# Minibinder substitutions against the head-closure protein

A phenylalanine in a loop near the N-terminus marks this site on the head-closure protein. The site also takes in a helix bearing hydrophobic and acidic side chains, and a region of strands and loops rich in arginine and histidine.

Target sequence: MTGFIDFASDFADMMIKHKGLRYCASTKDADGRSIPSASREFTFKGTHPQPAGQNDLRMLAEGSTPSSAIVIHSVQKLNITDNGKKGDVVIWDCEKYIVVQSNRRTGHHRNLLRKVQAGE

Starting 70-residue binder: SNLSLKERKKLARKRLKYLKKKEKRLLKRAEKEYAKNGPYIGGYTLEEVKNDIREVFSYPMKMAKKIINQ

Co-folded model of the target and the binder:
Amino acid sequence: MTGFIDFASDFADMMIKHKGLRYCASTKDADGRSIPSASREFTFKGTHPQPAGQNDLRMLAEGSTPSSAIVIHSVQKLNITDNGKKGDVVIWDCEKYIVVQSNRRTGHHRNLLRKVQAGE
Amino acid sequence: SNLSLKERKKLARKRLKYLKKKEKRLLKRAEKEYAKNGPYIGGYTLEEVKNDIREVFSYPMKMAKKIINQ
Repeated sequence: MTGFIDFASDFADMMIKHKGLRYCASTKDADGRSIPSASREFTFKGTHPQPAGQNDLRMLAEGSTPSSAIVIHSVQKLNITDNGKKGDVVIWDCEKYIVVQSNRRTGHHRNLLRKVQAGE
Repeated sequence: SNLSLKERKKLARKRLKYLKKKEKRLLKRAEKEYAKNGPYIGGYTLEEVKNDIREVFSYPMKMAKKIINQ
């Protein structure tokens, strides 16, 4: 086990409060039809969003630009986009960013987010 | 919010100095912990841990420098 950097203590003064949306699992009505996933607001502490790096952009869909992707290091775990389940959405600067990758470190999480597209 | 540009620059210089010092301390701590405890679990290298530290500090430092150079 490592004596890893304690994210809550060592990075505390660089953390800001973020607002996010967390989606529930789909449910069915009495007729068996899928009900659209509801979301719930939540808050978490994380670094100020910063532009994604070149290595991050290579992991995203072709044509992604630096202006469409951000990195946030968070104390709390954020849910990733996974097969059929929408990941957490972070609201920043009047834009929505969906978590597409979250790398767990000892004591914190590095999150890559992309801007939510129109019609998504 | 009512701070002048001069006052904001002064605070940004103080913050930049603090950030540089803290980043240096944390990078050294990572090296010491690696030397003491050996490789990190989960396949993370010492250089990957140090890059995370650099990344966390790089943006706030860049923003402070931006204010200083206004």

All structures and binding changes here are computed by a structure prediction model, not measured. Each round makes two substitutions in the parent sequence, the best binder so far. Residues belong to the binder unless marked as the target's.

Round 1. R15Y with E55N makes the modelled interaction much weaker. Glu55, on helix 2, had formed a salt bridge with target Arg110 and a hydrogen bond with target His73, while Arg15, on helix 1, only grazed the target. Losing the acid may matter, but the variant cannot be placed reliably.

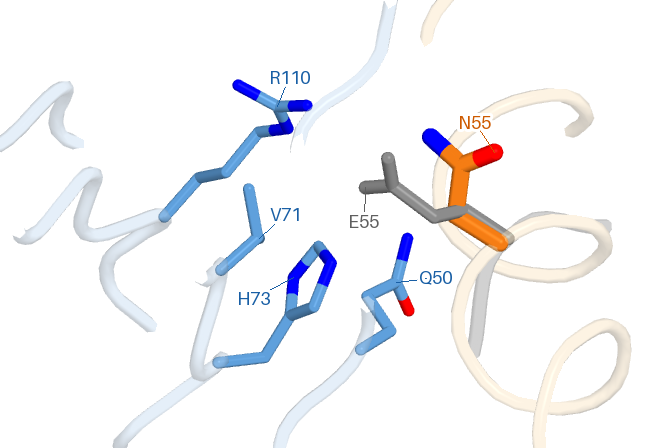
E55N beside target Gln50, His73 and Arg110, with the old side chain gray, the new one orange and target residues blue. These views use one predicted model apiece and draw its polar contacts as dashes; the description keeps to bonds found in a majority of the models.

Round 2. L26I and I41L leave the prediction essentially unchanged. On helix 1, Ile26 keeps leucine's contact with target Asp10 but loses target Phe11. Loop position 41 hardly engages the target with either side chain. The parent sequence stays.

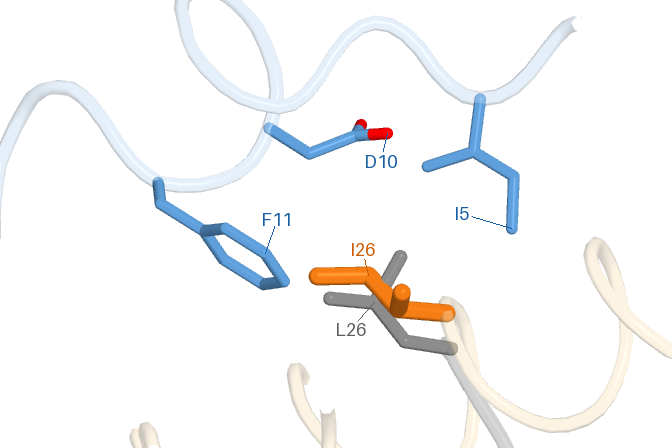
L26I with target Ile5, Asp10 and Phe11.

Round 3. D52Q plus E55Y is strongly disfavored by the calculation. Both helix 2 acids give up salt bridges, to target Arg105 and Arg110 respectively. Gln52 instead hydrogen-bonds to target Thr106, and Tyr55 to target Gln50 and Arg110, which apparently cannot cover the combined loss.

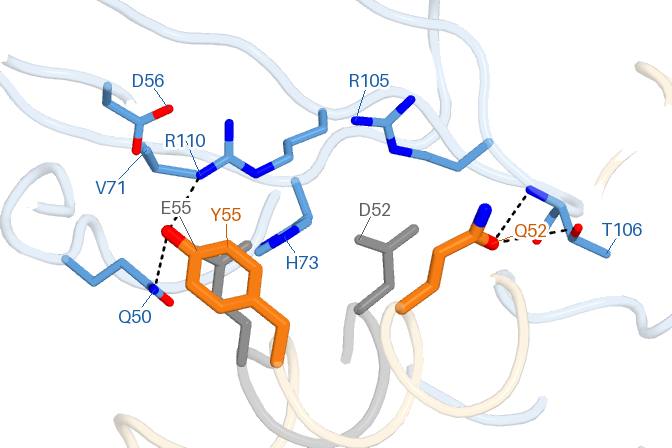
D52Q and E55Y with target Gln50, Arg105, Thr106 and Arg110.

Round 4. With L19Y and E55R, the design comes out far behind in the prediction. Leu19, on helix 1, had only brushed target Met14. Arg55 puts a positive charge where glutamate paired with target Arg110, so repulsion is plausible, though there is no dependable structure to show it.

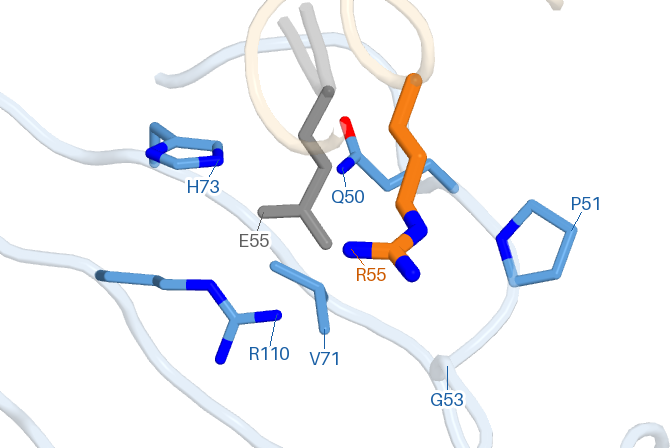
E55R near target Gln50, His73 and Arg110.

Round 5. Y44F and F57W finish about level with the parent sequence in the prediction and are not kept. Loop residue 44 still rests against target Arg105, and helix 2 residue 57 against target Phe11 and Met14. Both positions seem to accept a different aromatic ring.

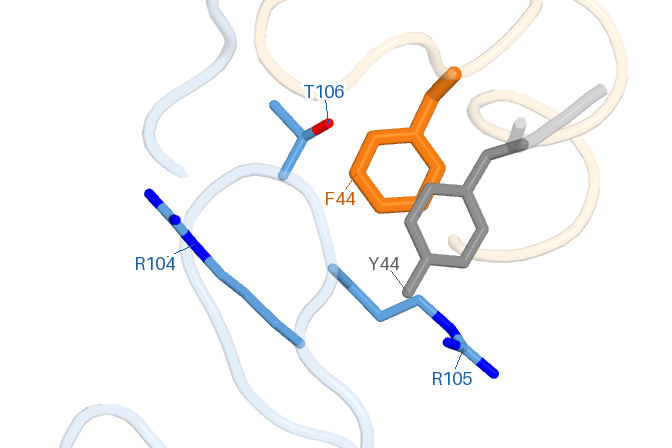
Y44F beside target Arg104, Arg105 and Thr106.

Round 6. With Y40F and D52Q, the modelled interface improves, and both enter the parent sequence. Gln52 trades the salt bridge with target Arg105 for a hydrogen bond to the backbone of target Thr106. The ring at loop position 40 shifts from target Phe4 to Gly3, and the flanking Pro39 and Ile41 gain backbone hydrogen bonds to that glycine. Either substitution could be responsible, but E55Y now looks the likelier cause of round 3's loss.

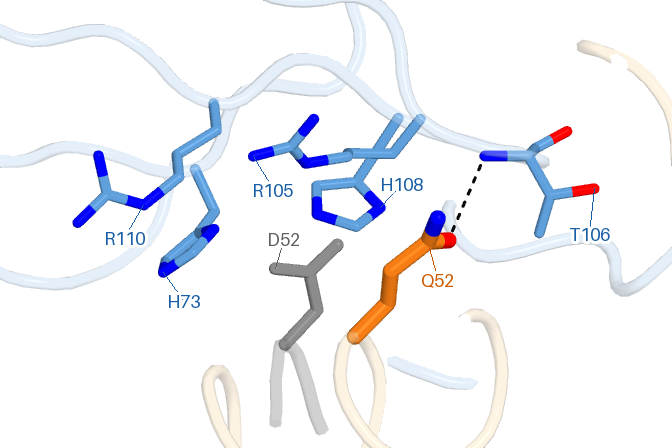
D52Q among target His73, Arg105, Thr106 and His108.

Round 7. E33Y and N37Y, both on helix 1, give what is expected to be a weaker binder. Tyr33 touches target Gly3 and Phe4 as glutamate did, but Tyr37 loses asparagine's contact with target Thr2. The loop's backbone bonds to target Gly3 also disappear, which may contribute.

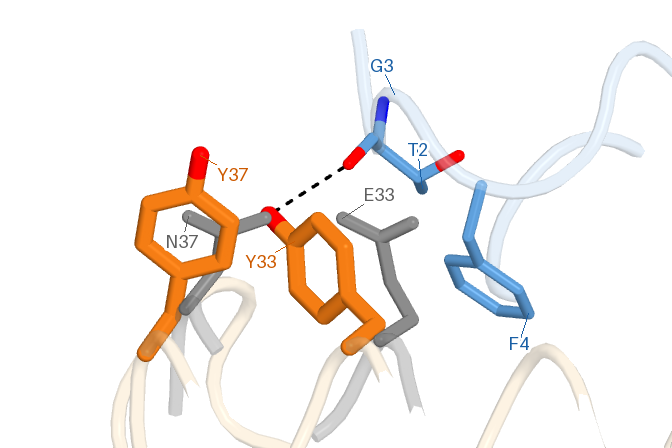
E33Y and N37Y with target Thr2, Gly3 and Phe4.

Round 8. After Y18K and V56S, the modelled interface deteriorates sharply. On helix 1, Lys18 replaces tyrosine's hydrogen bond and packing against target Asp13 with a salt bridge. On helix 2, Val56 had touched target Phe11 and His73, whereas serine reaches only the former. A small polar side chain probably suits this aromatic patch poorly, although Y18K may share the blame.

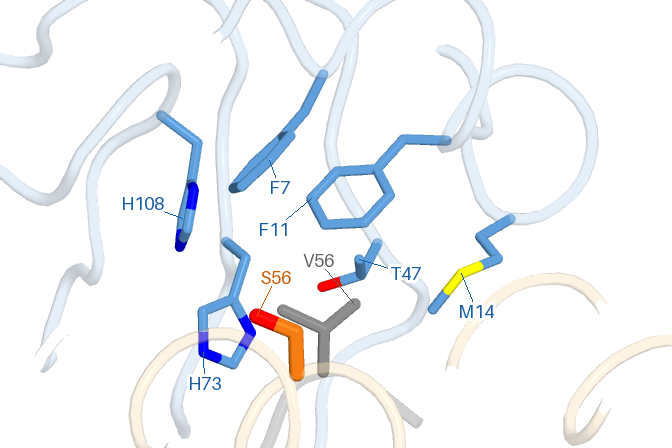
V56S among target Phe7, Phe11, Met14 and His73.

Round 9. L19A with F40L comes out behind in the prediction. Leu19 lies against target Met14 in the current parent sequence, and the shorter alanine loses that contact. Leu40 gives up the ring's contact with target Gly3 and only skims target Thr106. Reduced packing at either place could explain the result.

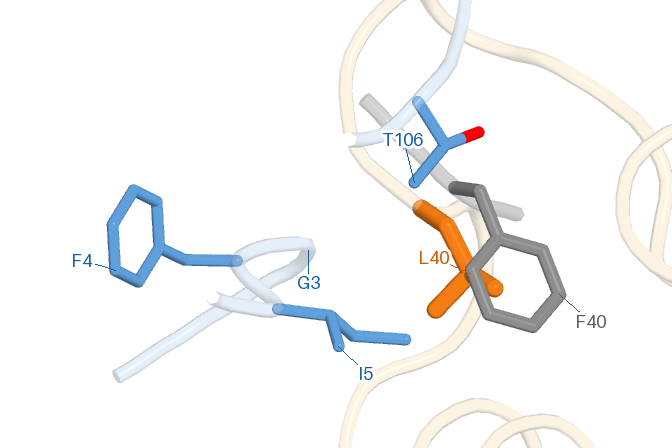
F40L with target Gly3, Phe4 and Thr106.

Round 10. F40K and Y44L make the modelled interaction far weaker. Tyr44 had lain against target Arg105 and Thr106 and hydrogen-bonded to the backbone of target Arg104. Leucine keeps almost none of this, and Lys40 finds no stable partner. Backbone bonds to target Gly3 and Thr106 go too, suggesting that one or both rings help seat the loop.

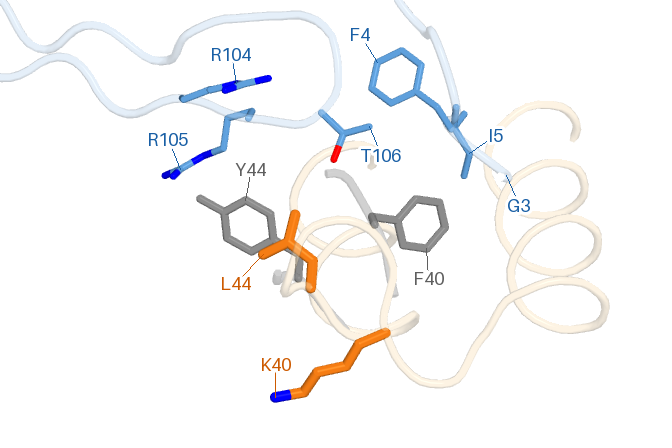
F40K and Y44L with target Gly3, Arg104, Arg105 and Thr106.

Round 11. R15G together with E55Y is heavily disfavored by the calculation. Glycine removes the salt bridge that Arg15 now makes with target Asp13, and may destabilize helix 1. Tyr55 still contacts target His73 and Arg110, but offers hydrogen bonds in place of a charge pair, as in round 3.

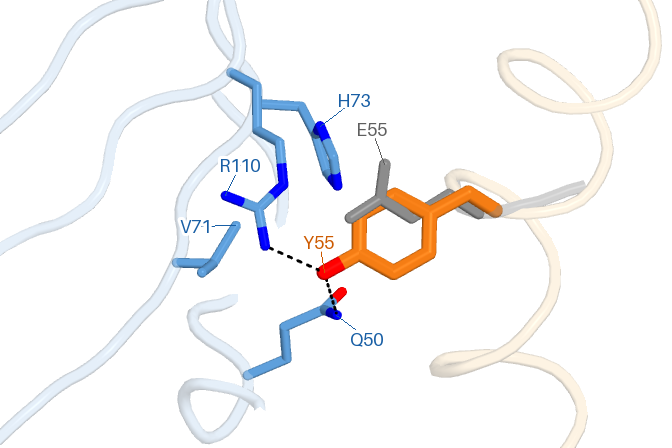
E55Y beside target Gln50, His73 and Arg110.

Round 12. I41K and F57Y make little difference to predicted binding, so the parent sequence stands. Lys41 keeps the backbone bond to target Thr106 while losing target Gly3 and Phe4, which suggests those contacts are dispensable. Tyr57 covers target Phe11 and Met14 as phenylalanine did.

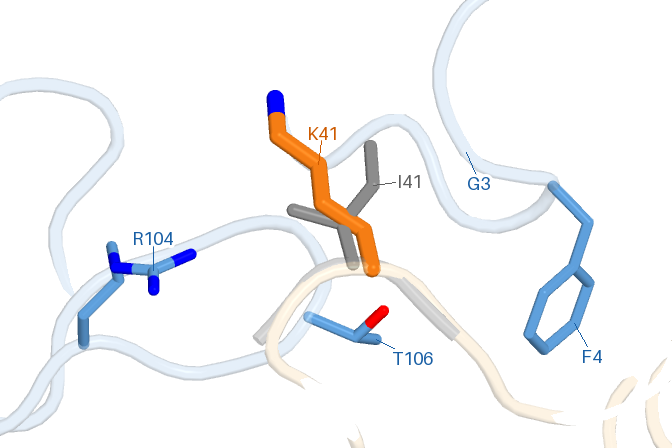
I41K with target Gly3, Phe4, Arg104 and Thr106.

Round 13. With R29K and Q52E, the modelled interaction gets weaker. Lys29, on helix 1, preserves the salt bridge to target Asp10. Glu52 gains one with target Arg105 but loses the bond to the backbone of target Thr106. Glutamine's amide can donate a hydrogen bond where a carboxylate cannot, which may matter more here than charge.

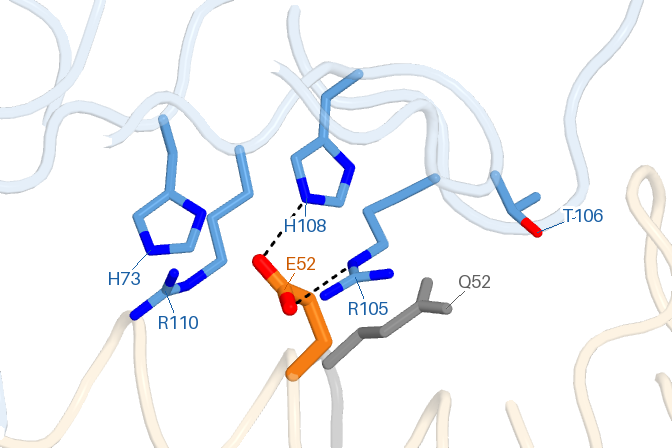
Q52E among target Arg105, Thr106 and His108.

Round 14. E33Y combined with Y44F comes out ahead in the prediction, and both are carried forward. Tyr33 keeps target Phe4 but leaves target Gly3, while Arg29 and Ala30 also close in on that phenylalanine. Phe44 loses tyrosine's hydrogen bond yet lies against target Arg104 and Arg105. Fuller enclosure of target Phe4 may outweigh the loop's lost bonds to target Gly3. Neither substitution brought a gain in its earlier pairing, so neither can take sole credit.

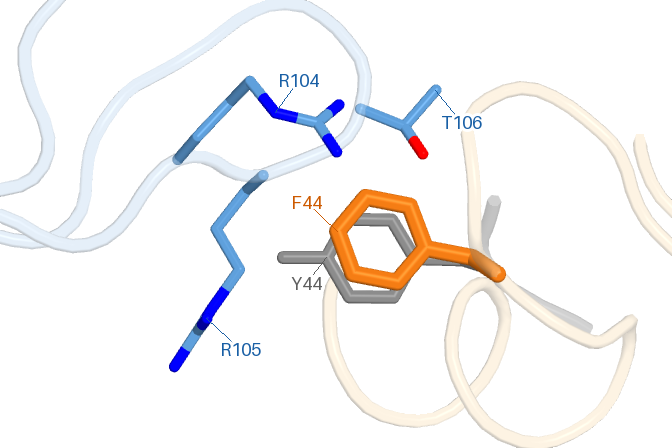
Y44F with target Arg104, Arg105 and Thr106.

Round 15. Y33E and Q52D restore two starting residues, and the modelled interface deteriorates greatly. Glu33 touches target Ile5 instead of Phe4, and Arg29 and Ala30 lose that ring too. Asp52 exchanges the hydrogen bonds to target Thr106 for a salt bridge with target Arg105 and a hydrogen bond to target His108. Both changes plausibly contribute.

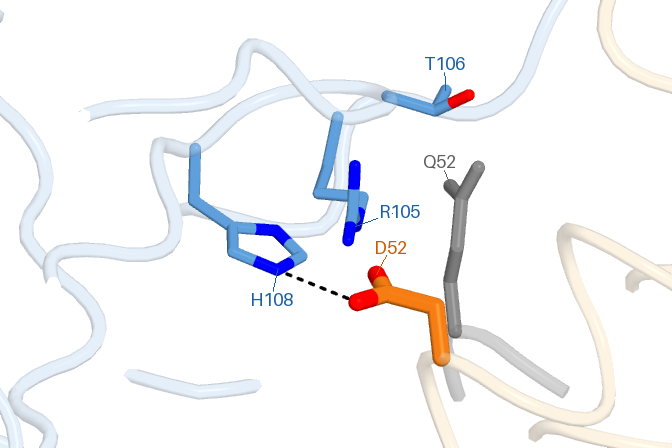
Q52D beside target Arg105, Thr106 and His108.

Round 16. V49T with Q52D is expected to give a weaker binder. On helix 2, Thr49 retains valine's contact with target Phe4 and adds a hydrogen bond to target Thr106. Asp52 again drops glutamine's bonds to that threonine and pairs with target Arg105, consistent with a preference for the amide.

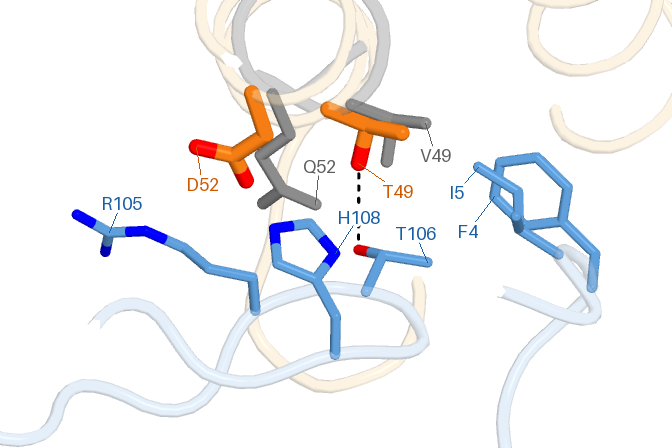
V49T and Q52D with target Phe4, Arg105 and Thr106.

## The resulting design

The best design comes from round 14. It carries E33Y, Y40F, Y44F and D52Q, has a confidently modelled interface, and is predicted to bind far more strongly than the starting binder.

Final sequence: SNLSLKERKKLARKRLKYLKKKEKRLLKRAEKYYAKNGPFIGGFTLEEVKNQIREVFSYPMKMAKKIINQ

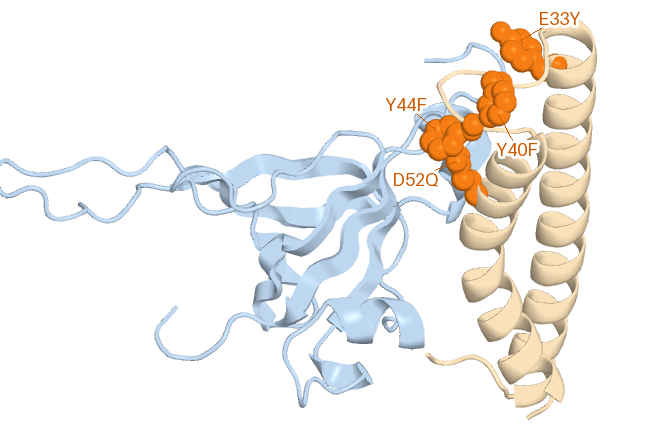
The final complex, with the target pale blue, the binder pale orange and side chains that differ from the start as orange spheres.

## What the predictions favor

Substitutions came in pairs, so preferences at single positions are inferences. The predictions favor surrounding target Phe4, here with Tyr33 alongside Arg29, Ala30, Tyr34 and Val49. The target helix suits hydrophobic side chains over its Phe11 and Met14: the binder's Leu19, Leu26, Val56 and an aromatic at 57, where all three rings tried are tolerated. Target Asp10 and Asp13 are met by Arg15, Lys22, Arg29 and the hydrogen-bonding Tyr18.

In the target's basic region, the calculation favors glutamate at binder position 55 against target Arg110, but neutral glutamine at 52, bonded to target Thr106. It also prefers aromatic rings at loop positions 40 and 44, although Phe40's final contacts do not explain this.

The changes to avoid, going by the disfavored variants, are replacing Glu55, returning an acid to 52, putting a small polar residue at 56, trimming residues 15 or 19, and removing the loop's aromatic rings.